# Mutating an antibody Fv against a cystatin from Colubroidea

Target cystatin (residues unprefixed): IPGGLSPRDVTDPDVQEAAAFAVEKYNAGSKNDYYFKERRVVEAQSQVVSGVKYYLMMELLKTTCKKTVGRPKGYQEIQNCNLPPENQQEEITCRFEVWSRPWLPSTSLTK

Starting Fv (heavy chain H:, light chain L:, each numbered sequentially): VH: QVQLVQSGAEVRKPGASVKVSCKASGDDFKIYGYSWVRQAPGQGLEWMGSIYLIIGTAAYAQKFQGRVTITADESTSTAYMELSSLRSEDTAIYYCARLGQFSRVPRSWGKGTLVTVSS VL: DIQMTQSPSTLSASIGDRVTITCRASEGIEDGLAWYQQKPGKAPKLLIYKADFLQSGAPSRFSGSGSGTDFTLTISSLQPDDFATYYCQQTYTLPFTFGGGTKLEIK

In silico complex, binder last:
Amino acid sequence: IPGGLSPRDVTDPDVQEAAAFAVEKYNAGSKNDYYFKERRVVEAQSQVVSGVKYYLMMELLKTTCKKTVGRPKGYQEIQNCNLPPENQQEEITCRFEVWSRPWLPSTSLTK
Amino acid sequence: QVQLVQSGAEVRKPGASVKVSCKASGDDFKIYGYSWVRQAPGQGLEWMGSIYLIIGTAAYAQKFQGRVTITADESTSTAYMELSSLRSEDTAIYYCARLGQFSRVPRSWGKGTLVTVSS
Amino acid sequence: DIQMTQSPSTLSASIGDRVTITCRASEGIEDGLAWYQQKPGKAPKLLIYKADFLQSGAPSRFSGSGSGTDFTLTISSLQPDDFATYYCQQTYTLPFTFGGGTKLEIK
């Protein structure tokens, strides 16, 4: 039976994994030439459906790492990217829906 | 942080069955998966099977198909593994582990349950 | 079932050495690979997941790399506490099979 929305602690390991997935998918879909890394998860909620959906509000920061032809950077590589000087930093706030069904081979980003 | 408390050591004769329990302390038992992994003395790790409670079904390694049954009881937050038609080579430590939502890795492990099969 | 082949089965190294352990999958598993450390008499401990994510609490001298079929675990500067057996596991598709293990002995 689908459940209602439940607040989640942003430090929860499952929230952190969902956030990492969201960052990777954001960068894969973005037309920006530079990687954006996670600054923080502002808020998290979850919902039991046919799996668990995570609803994340996240702040992302533009890094100095330029996307190149070849294998895209994973979350850990993106998080290691340097930031520009403070007065040149670009921050965005994004909402993500991440649907976890670990018995299937894939997790999906629905928004 | 979840703690997984397993039932105590068991001794069985060949041909018998054994059922090992794994009680999870903590919230949200239902949203997780639970794996059973065994290790014979001096040997490596062997994945036996996993259950995901949201769908209520278990998956098993082919080697154990037909002999292993993995279940869970949400009301007691307890996962179970039952192995039937025991043989001496089933002597091993049996671990339960709780899986992460995305990575499917055992992040928390029980301390293990020694099952000895001897005549 | 996807077979996981670890090499070497035993490795001897000195404190301070850079150590690599390899794991090969019999078919592609993308980044679905984990590494565990196990000391005698204890349950395995997760070190690396998704090929290169360091588990919270694991020492930063551990790192993972690879994708597809070939994966490595690296210890950048071997410490006395790193004496243990290491296992890889594919987490891409059921059944989630383990490698045969690598026993790391410190000279």

Every structure and binding effect described here was predicted by computation, not measured.

## Variant 1: H:Tyr32Trp, H:Ile55Leu, L:Phe53His

Tryptophan went in place of H:Tyr32 (CDR-H1), which hydrogen-bonded to the target's Asp14, and leucine in place of H:Ile55 (CDR-H2), which lay against Trp103. Histidine went in place of L:Phe53 (CDR-L2), which rested on Ala20, Tyr75 and Gln76.

The combination was predicted to be deleterious. H:Leu55 kept its contact, L:His53 moved to Glu24 and Gly74, and H:Trp32 met Asp14 without hydrogen bonding, a possible cost.

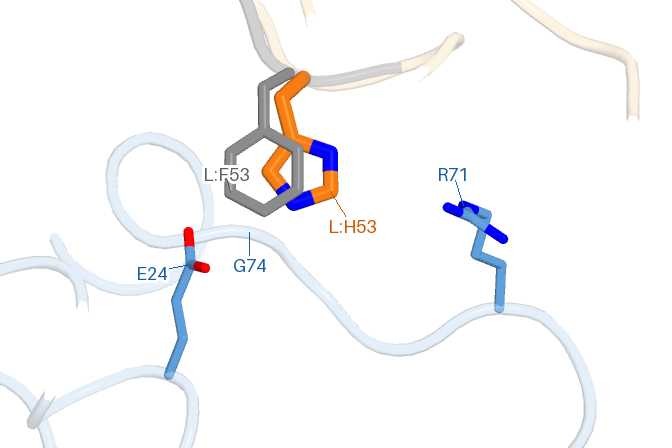
L:Phe53His near Glu24, Arg71 and Gly74, with the old binder overlaid on the new pose (old side chain gray, new orange, target blue). These views use one predicted model apiece and draw its polar contacts as dashes; the discussion ignores those that don't recur across predictions.

## Variant 2: H:Tyr32His, H:Gly100Pro, H:Phe102Asp, H:Arg104Met

Histidine in place of H:Tyr32 came with three CDR-H3 mutations: proline in place of H:Gly100, aspartate in place of H:Phe102 and methionine in place of H:Arg104. The glycine grazed Asp14. The phenylalanine nestled among Glu17, Ala18, Tyr54, Val98, Ser100 and Thr107, while the arginine hydrogen-bonded to the backbone of Pro102, Leu104 and Pro105.

The prediction was strongly deleterious, with no reliable pose. Aspartate probably suits a partly nonpolar pocket beside Glu17 poorly, and methionine cannot donate arginine's hydrogen bonds.

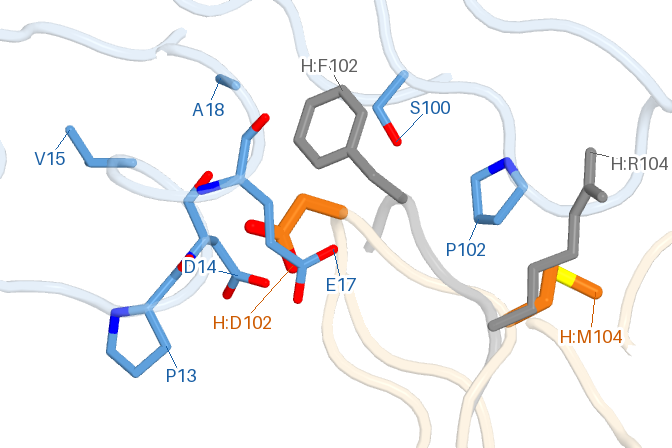
H:Phe102Asp and H:Arg104Met overlaid on the earlier pose, near Glu17, Ala18 and Pro102.

## Variant 3: H:Gly100Tyr, H:Arg104Ile, L:Phe53Tyr

This variant had tyrosine in place of H:Gly100 beside Asp14, isoleucine in place of the backbone-binding H:Arg104, and tyrosine in place of L:Phe53 on Tyr75.

It was predicted to be strongly deleterious and could not be placed confidently. Lost arginine bonds or crowding at H:100 could be responsible.

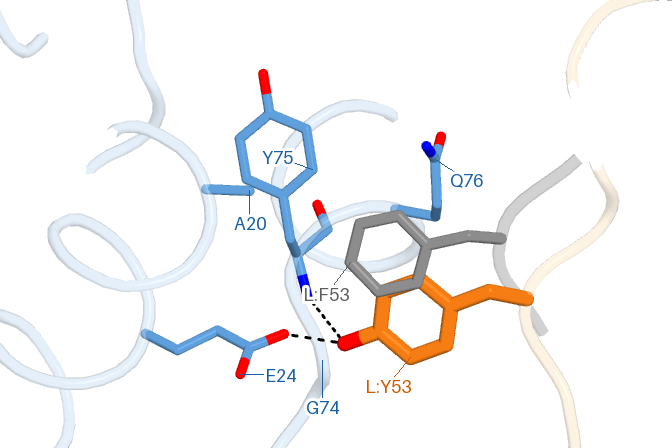
L:Phe53Tyr near Ala20, Tyr75 and Gln76.

## Variant 4: H:Ile55Val, H:Gly100Pro, H:Arg104Leu, L:Phe53Met

Valine went in place of H:Ile55, proline in place of H:Gly100, leucine in place of H:Arg104 and methionine in place of L:Phe53. The originals met Trp103, Asp14, the Pro102 loop and Tyr75, respectively.

A strongly deleterious prediction followed, without a trustworthy pose. Leucine cannot hydrogen-bond through its side chain, and proline may have distorted CDR-H3.

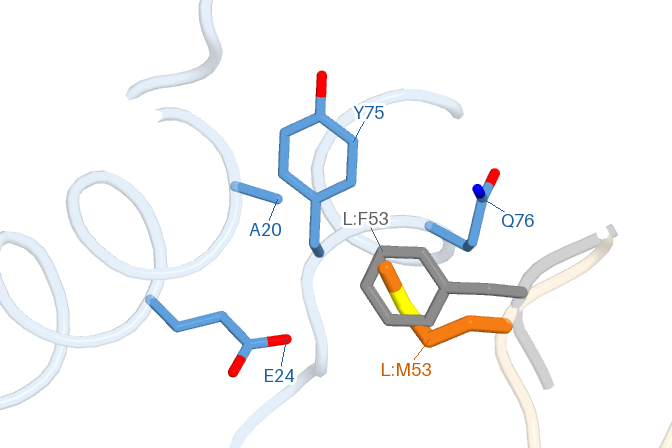
L:Phe53Met near Ala20, Glu24 and Tyr75.

## Variant 5: H:Tyr32Val, H:Tyr52Asp, H:Arg107Asp, L:Phe53His

Aspartate went in place of both H:Tyr52 (CDR-H2), which leaned on Pro102 and Trp103, and H:Arg107 (CDR-H3), which salt-bridged Glu17. Valine in place of H:Tyr32 and histidine in place of L:Phe53 altered the partners of Asp14 and Tyr75.

These were predicted to be strongly deleterious, leaving the pose uncertain. Reversing the charge facing Glu17 plausibly contributed.

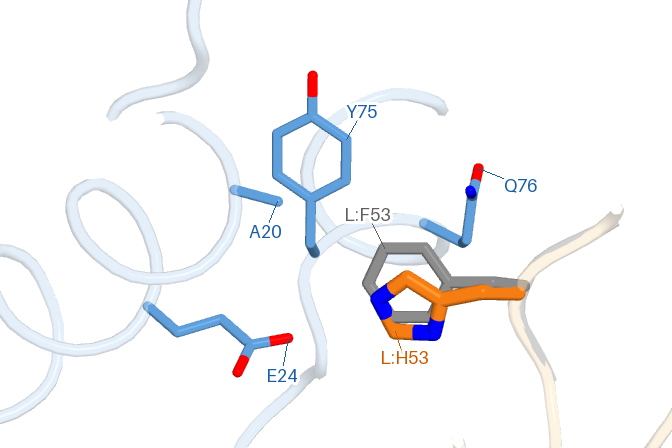
L:Phe53His overlaid on the earlier pose, near Ala20, Tyr75 and Gln76.

## Variant 6: H:Asp28Asn, H:Ile54Leu, H:Gly100Ala

Asparagine went in place of H:Asp28 (CDR-H1), which had no lasting contact, and leucine in place of H:Ile54 (CDR-H2), which touched Gly51 and Trp103. Alanine went in place of H:Gly100 beside Asp14.

Predicted to be beneficial, this became the baseline. H:Leu54 kept both partners, H:Asn28 grazed Arg8, and H:Gln101 gained a hydrogen bond to Tyr54. Alanine may have steadied CDR-H3, though no mutation was tested alone.

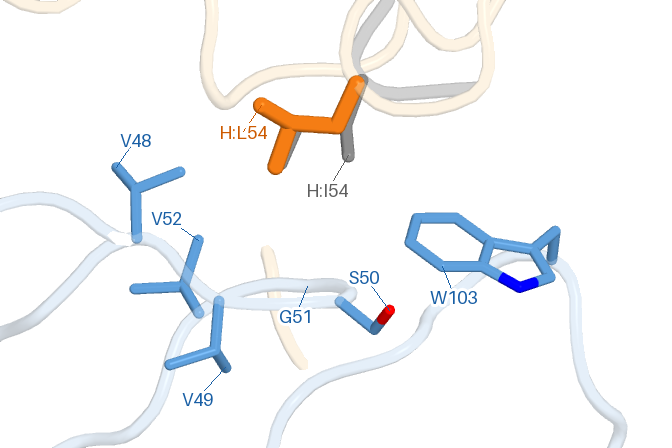
H:Ile54Leu near Val48, Gly51 and Trp103.

## Variant 7: H:Phe102Gln, L:Tyr49Arg, L:Asp52Phe, L:Phe53Trp

Glutamine went in place of the pocket-filling H:Phe102, and arginine in place of framework L:Tyr49, which lay against Glu17. CDR-L2 received phenylalanine in place of L:Asp52 and tryptophan in place of L:Phe53, both near Gln76.

The set was predicted to be strongly deleterious. H:Gln102 hydrogen-bonded to Thr107 and L:Trp53 to Glu24, but position H:102 no longer reached Tyr54, Val98 or Ser100. The lost packing probably outweighed the new bonds.

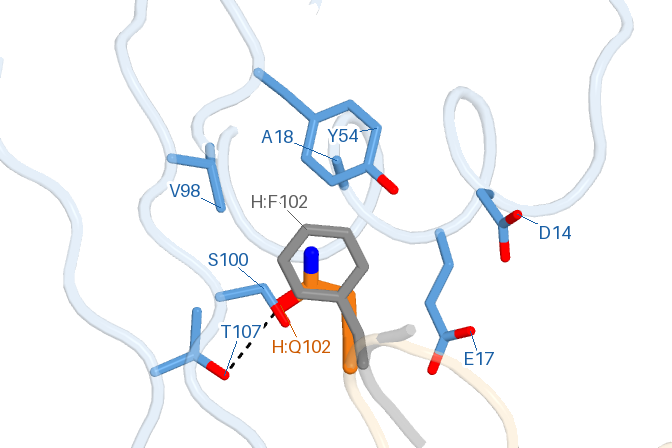
H:Phe102Gln near Tyr54, Val98 and Thr107.

## Variant 8: H:Gln101Tyr, H:Arg104Ile, H:Arg107Asn, L:Phe53Thr

Tyrosine went in place of H:Gln101 (CDR-H3), which bonded to Asp14, Tyr54 and Ser100. Isoleucine in place of H:Arg104, asparagine in place of H:Arg107 and threonine in place of L:Phe53 changed the partners of Pro102, Glu17 and Tyr75.

The predicted effect was strongly deleterious, and no dependable pose emerged. Removing both arginines likely cost key polar interactions.

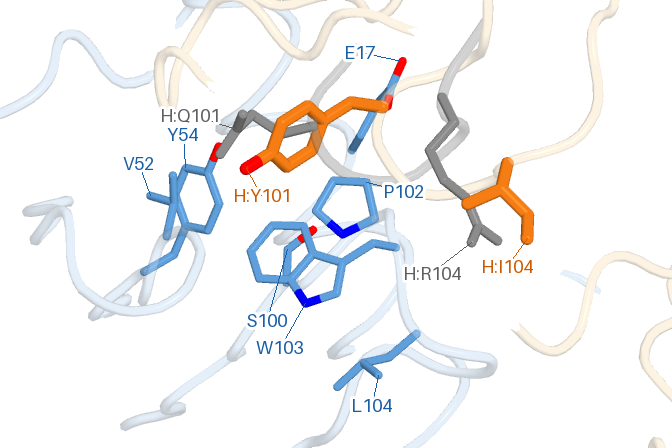
H:Gln101Tyr and H:Arg104Ile near Tyr54, Ser100 and Pro102.

## Variant 9: H:Asn28Tyr, H:Arg104Tyr, L:Lys50His, L:Thr93Phe

Tyrosine went in place of both H:Asn28, near Arg8, and H:Arg104, on the Pro102 loop. Histidine went in place of L:Lys50 (CDR-L2), which brushed Glu24, and phenylalanine in place of the noncontacting L:Thr93 (CDR-L3).

This too was predicted to be strongly deleterious. H:Tyr28 gained contacts around Arg8, but H:Tyr104 touched Pro102 without hydrogen bonding, and H:Tyr52 and H:Leu54 released Trp103. The grip on that loop apparently mattered more.

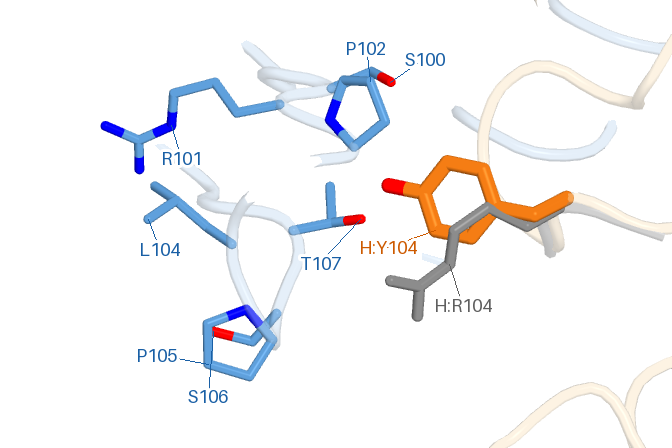
H:Arg104Tyr near Pro102, Leu104 and Pro105.

## Variant 10: H:Tyr52Phe, H:Gln101Met, H:Val105Ala, L:Phe53Ser

Phenylalanine went in place of H:Tyr52 on Pro102 and Trp103, and methionine in place of H:Gln101, which hydrogen-bonded to Tyr54. Alanine went in place of the noncontacting H:Val105 (CDR-H3), and serine in place of L:Phe53 on Tyr75.

The prediction was beneficial, making this the baseline. H:Phe52 kept its packing. H:Met101 retained backbone bonds to Asp14 and Ser100 and reached Val52, while H:Arg107 added a salt bridge to Asp14. These gains may have offset L:Ser53 merely grazing Gln76 and L:Asp52 approaching the like-charged Glu77.

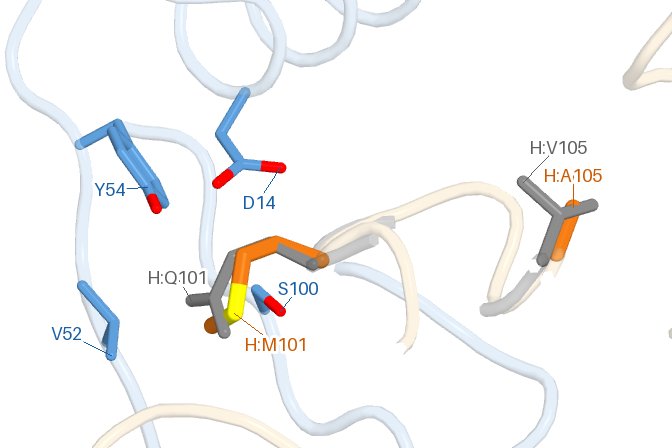
H:Gln101Met and H:Val105Ala with Asp14, Val52, Tyr54 and Ser100.

## Variant 11: H:Ala100Ser, H:Met101Asn, H:Pro106Phe

CDR-H3 received serine in place of H:Ala100, which grazed Asp14 and Glu17, asparagine in place of H:Met101 on Val52, and phenylalanine in place of the noncontacting H:Pro106.

They were predicted to be deleterious. H:Asn101 hydrogen-bonded to Tyr54 but lost methionine's packing and the Asp14 backbone bond, suggesting it was too short.

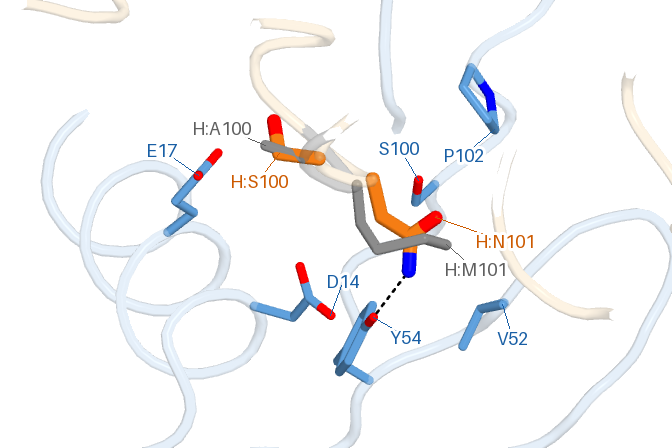
H:Met101Asn and H:Ala100Ser near Asp14, Val52 and Tyr54.

## Variant 12: H:Phe52Leu, H:Arg104Asn, L:Tyr49Arg, L:Tyr92Ser

Leucine went in place of H:Phe52 and asparagine in place of H:Arg104, both on Pro102. Arginine went in place of L:Tyr49 on Glu17, and serine in place of L:Tyr92 (CDR-L3), which brushed Pro105.

The variant was predicted to be strongly deleterious, and its pose shifted. L:Arg49 salt-bridged Glu17, but H:Asn104 only grazed Trp103, probably lacking arginine's reach.

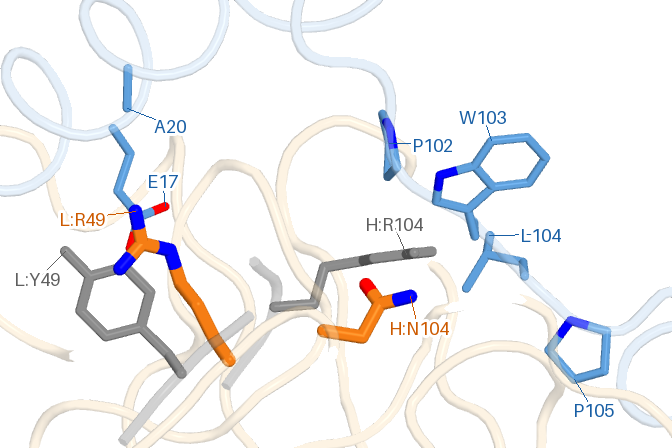
H:Arg104Asn and L:Tyr49Arg near Glu17, Pro102 and Trp103.

## Variant 13: H:Met101Leu, L:Asp52Phe, L:Leu94Lys

Leucine went in place of H:Met101 on Val52, phenylalanine in place of L:Asp52 on Gln76, and lysine in place of L:Leu94 (CDR-L3), which skimmed Trp103.

Together they were predicted to be strongly deleterious. H:Leu101 traded Val52 for Tyr54, L:Phe52 met Arg71 and Pro72, and L:Lys94 still skimmed Trp103. These changes do not readily explain so large a decline.

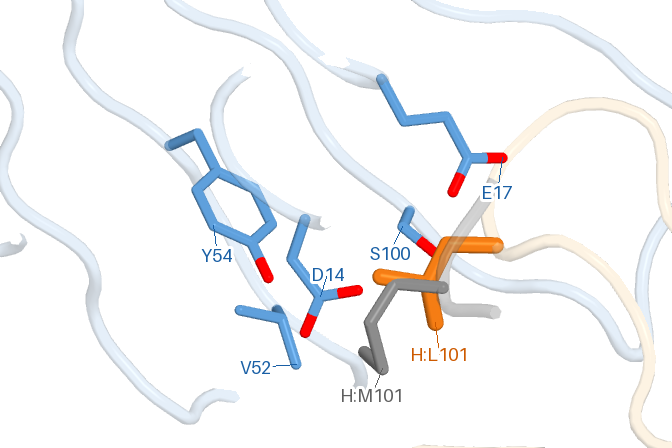
H:Met101Leu near Asp14, Val52 and Tyr54.

## Variant 14: H:Ala100Lys, H:Phe102Ser, H:Arg104Ile, L:Asp52Tyr

Lysine went in place of H:Ala100 near Asp14, serine in place of the pocket-filling H:Phe102, isoleucine in place of the backbone-binding H:Arg104, and tyrosine in place of L:Asp52 on Gln76.

The predicted result was strongly deleterious, with no credible placement. CDR-H3 had presumably lost both its aromatic and its polar anchor.

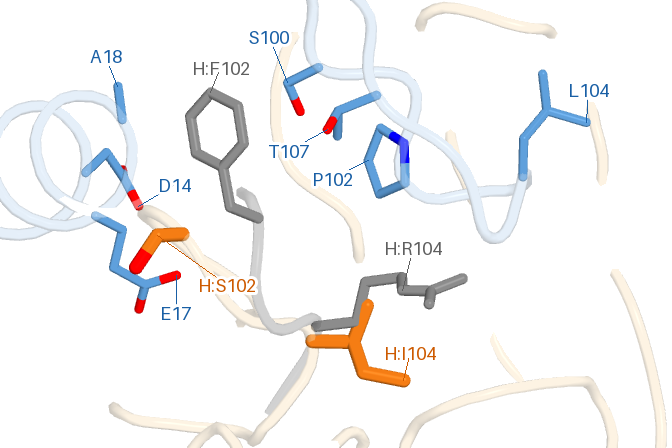
H:Phe102Ser and H:Arg104Ile overlaid on the earlier pose, near Glu17, Ala18 and Pro102.

## Variant 15: H:Pro106Phe, L:Glu30Asp, L:Gln55Asp, L:Leu94Phe

Phenylalanine went in place of both H:Pro106 and L:Leu94, and aspartate in place of both L:Glu30 (CDR-L1) and L:Gln55 (CDR-L2). Only the leucine had touched the target, lightly, at Trp103.

This set was predicted to be beneficial and became the baseline, although H:Arg107 lost its Asp14 salt bridge. Of the new residues, only L:Phe94 made contact, settling against Trp103. Aromatic packing is a plausible explanation, though it was not isolated.

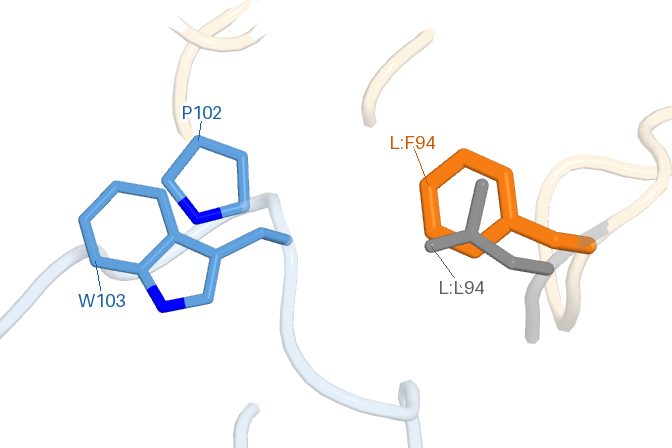
L:Leu94Phe near Pro102 and Trp103.

## Variant 16: H:Ile55Glu, H:Arg98Ala, H:Arg104Asn, L:Asp52Glu

Glutamate went in place of both H:Ile55 on Trp103 and L:Asp52 on Gln76. Alanine went in place of H:Arg98 (CDR-H3), which brushed Asp14, and asparagine in place of H:Arg104, bonded to Pro102 and Leu104.

The mutations were predicted to be strongly deleterious. H:Glu55 hydrogen-bonded to Trp103, and L:Glu52 paired with Arg71 but sat near Glu77. H:Asn104 held Pro102 without Leu104, and L:Phe94 left Trp103, suggesting a looser hold on that loop.

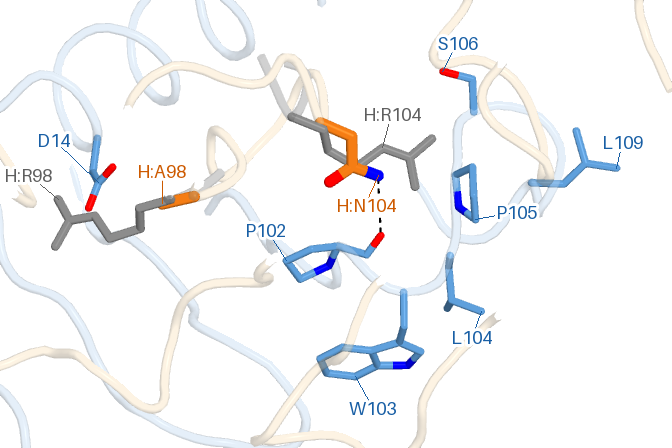
H:Arg104Asn and H:Arg98Ala near Asp14, Pro102 and Leu104.

## What this target wants from a binder

The best design was variant 15, which also carried the mutations of variants 6 and 10. It was predicted to bind far better than the start, with a confidently modelled interface.

Final sequence: VH: QVQLVQSGAEVRKPGASVKVSCKASGDNFKIYGYSWVRQAPGQGLEWMGSIFLLIGTAAYAQKFQGRVTITADESTSTAYMELSSLRSEDTAIYYCARLAMFSRAFRSWGKGTLVTVSS VL: DIQMTQSPSTLSASIGDRVTITCRASEGIDDGLAWYQQKPGKAPKLLIYKADSLDSGAPSRFSGSGSGTDFTLTISSLQPDDFATYYCQQTYTFPFTFGGGTKLEIK

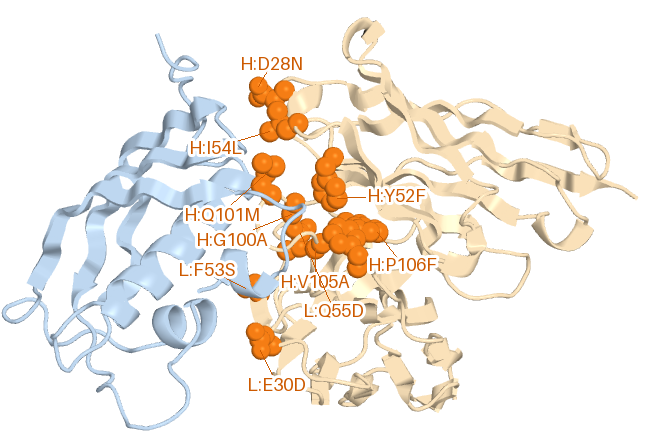
The final complex, with the target pale blue, the binder pale orange and mutated side chains as orange spheres.

The predictions favored an aromatic H:Phe102 in the pocket by Tyr54 and Val98, and a long hydrogen-bond donor, H:Arg104, against the backbone of Pro102 and Leu104. Every variant replacing either fared much worse, though always alongside other mutations.

Around Trp103 they favored nonpolar side chains: H:Phe52, H:Leu54, H:Ile55 and L:Phe94. A small H:Ala100 and a long, unbranched H:Met101 suited the surface near Asp14 and Val52. The acidic helix was met by H:Tyr32 at Asp14, H:Ser103 and H:Arg107 at Glu17, and L:Lys50 at Glu24, while L:53 did not need a ring.

The predictions argued against proline or bulk at H:100, polar replacements at H:102, and giving up either H:Arg104 or H:Arg107. New hydrogen bonds or salt bridges elsewhere did not rescue variants that lost the H:102 or H:104 anchor.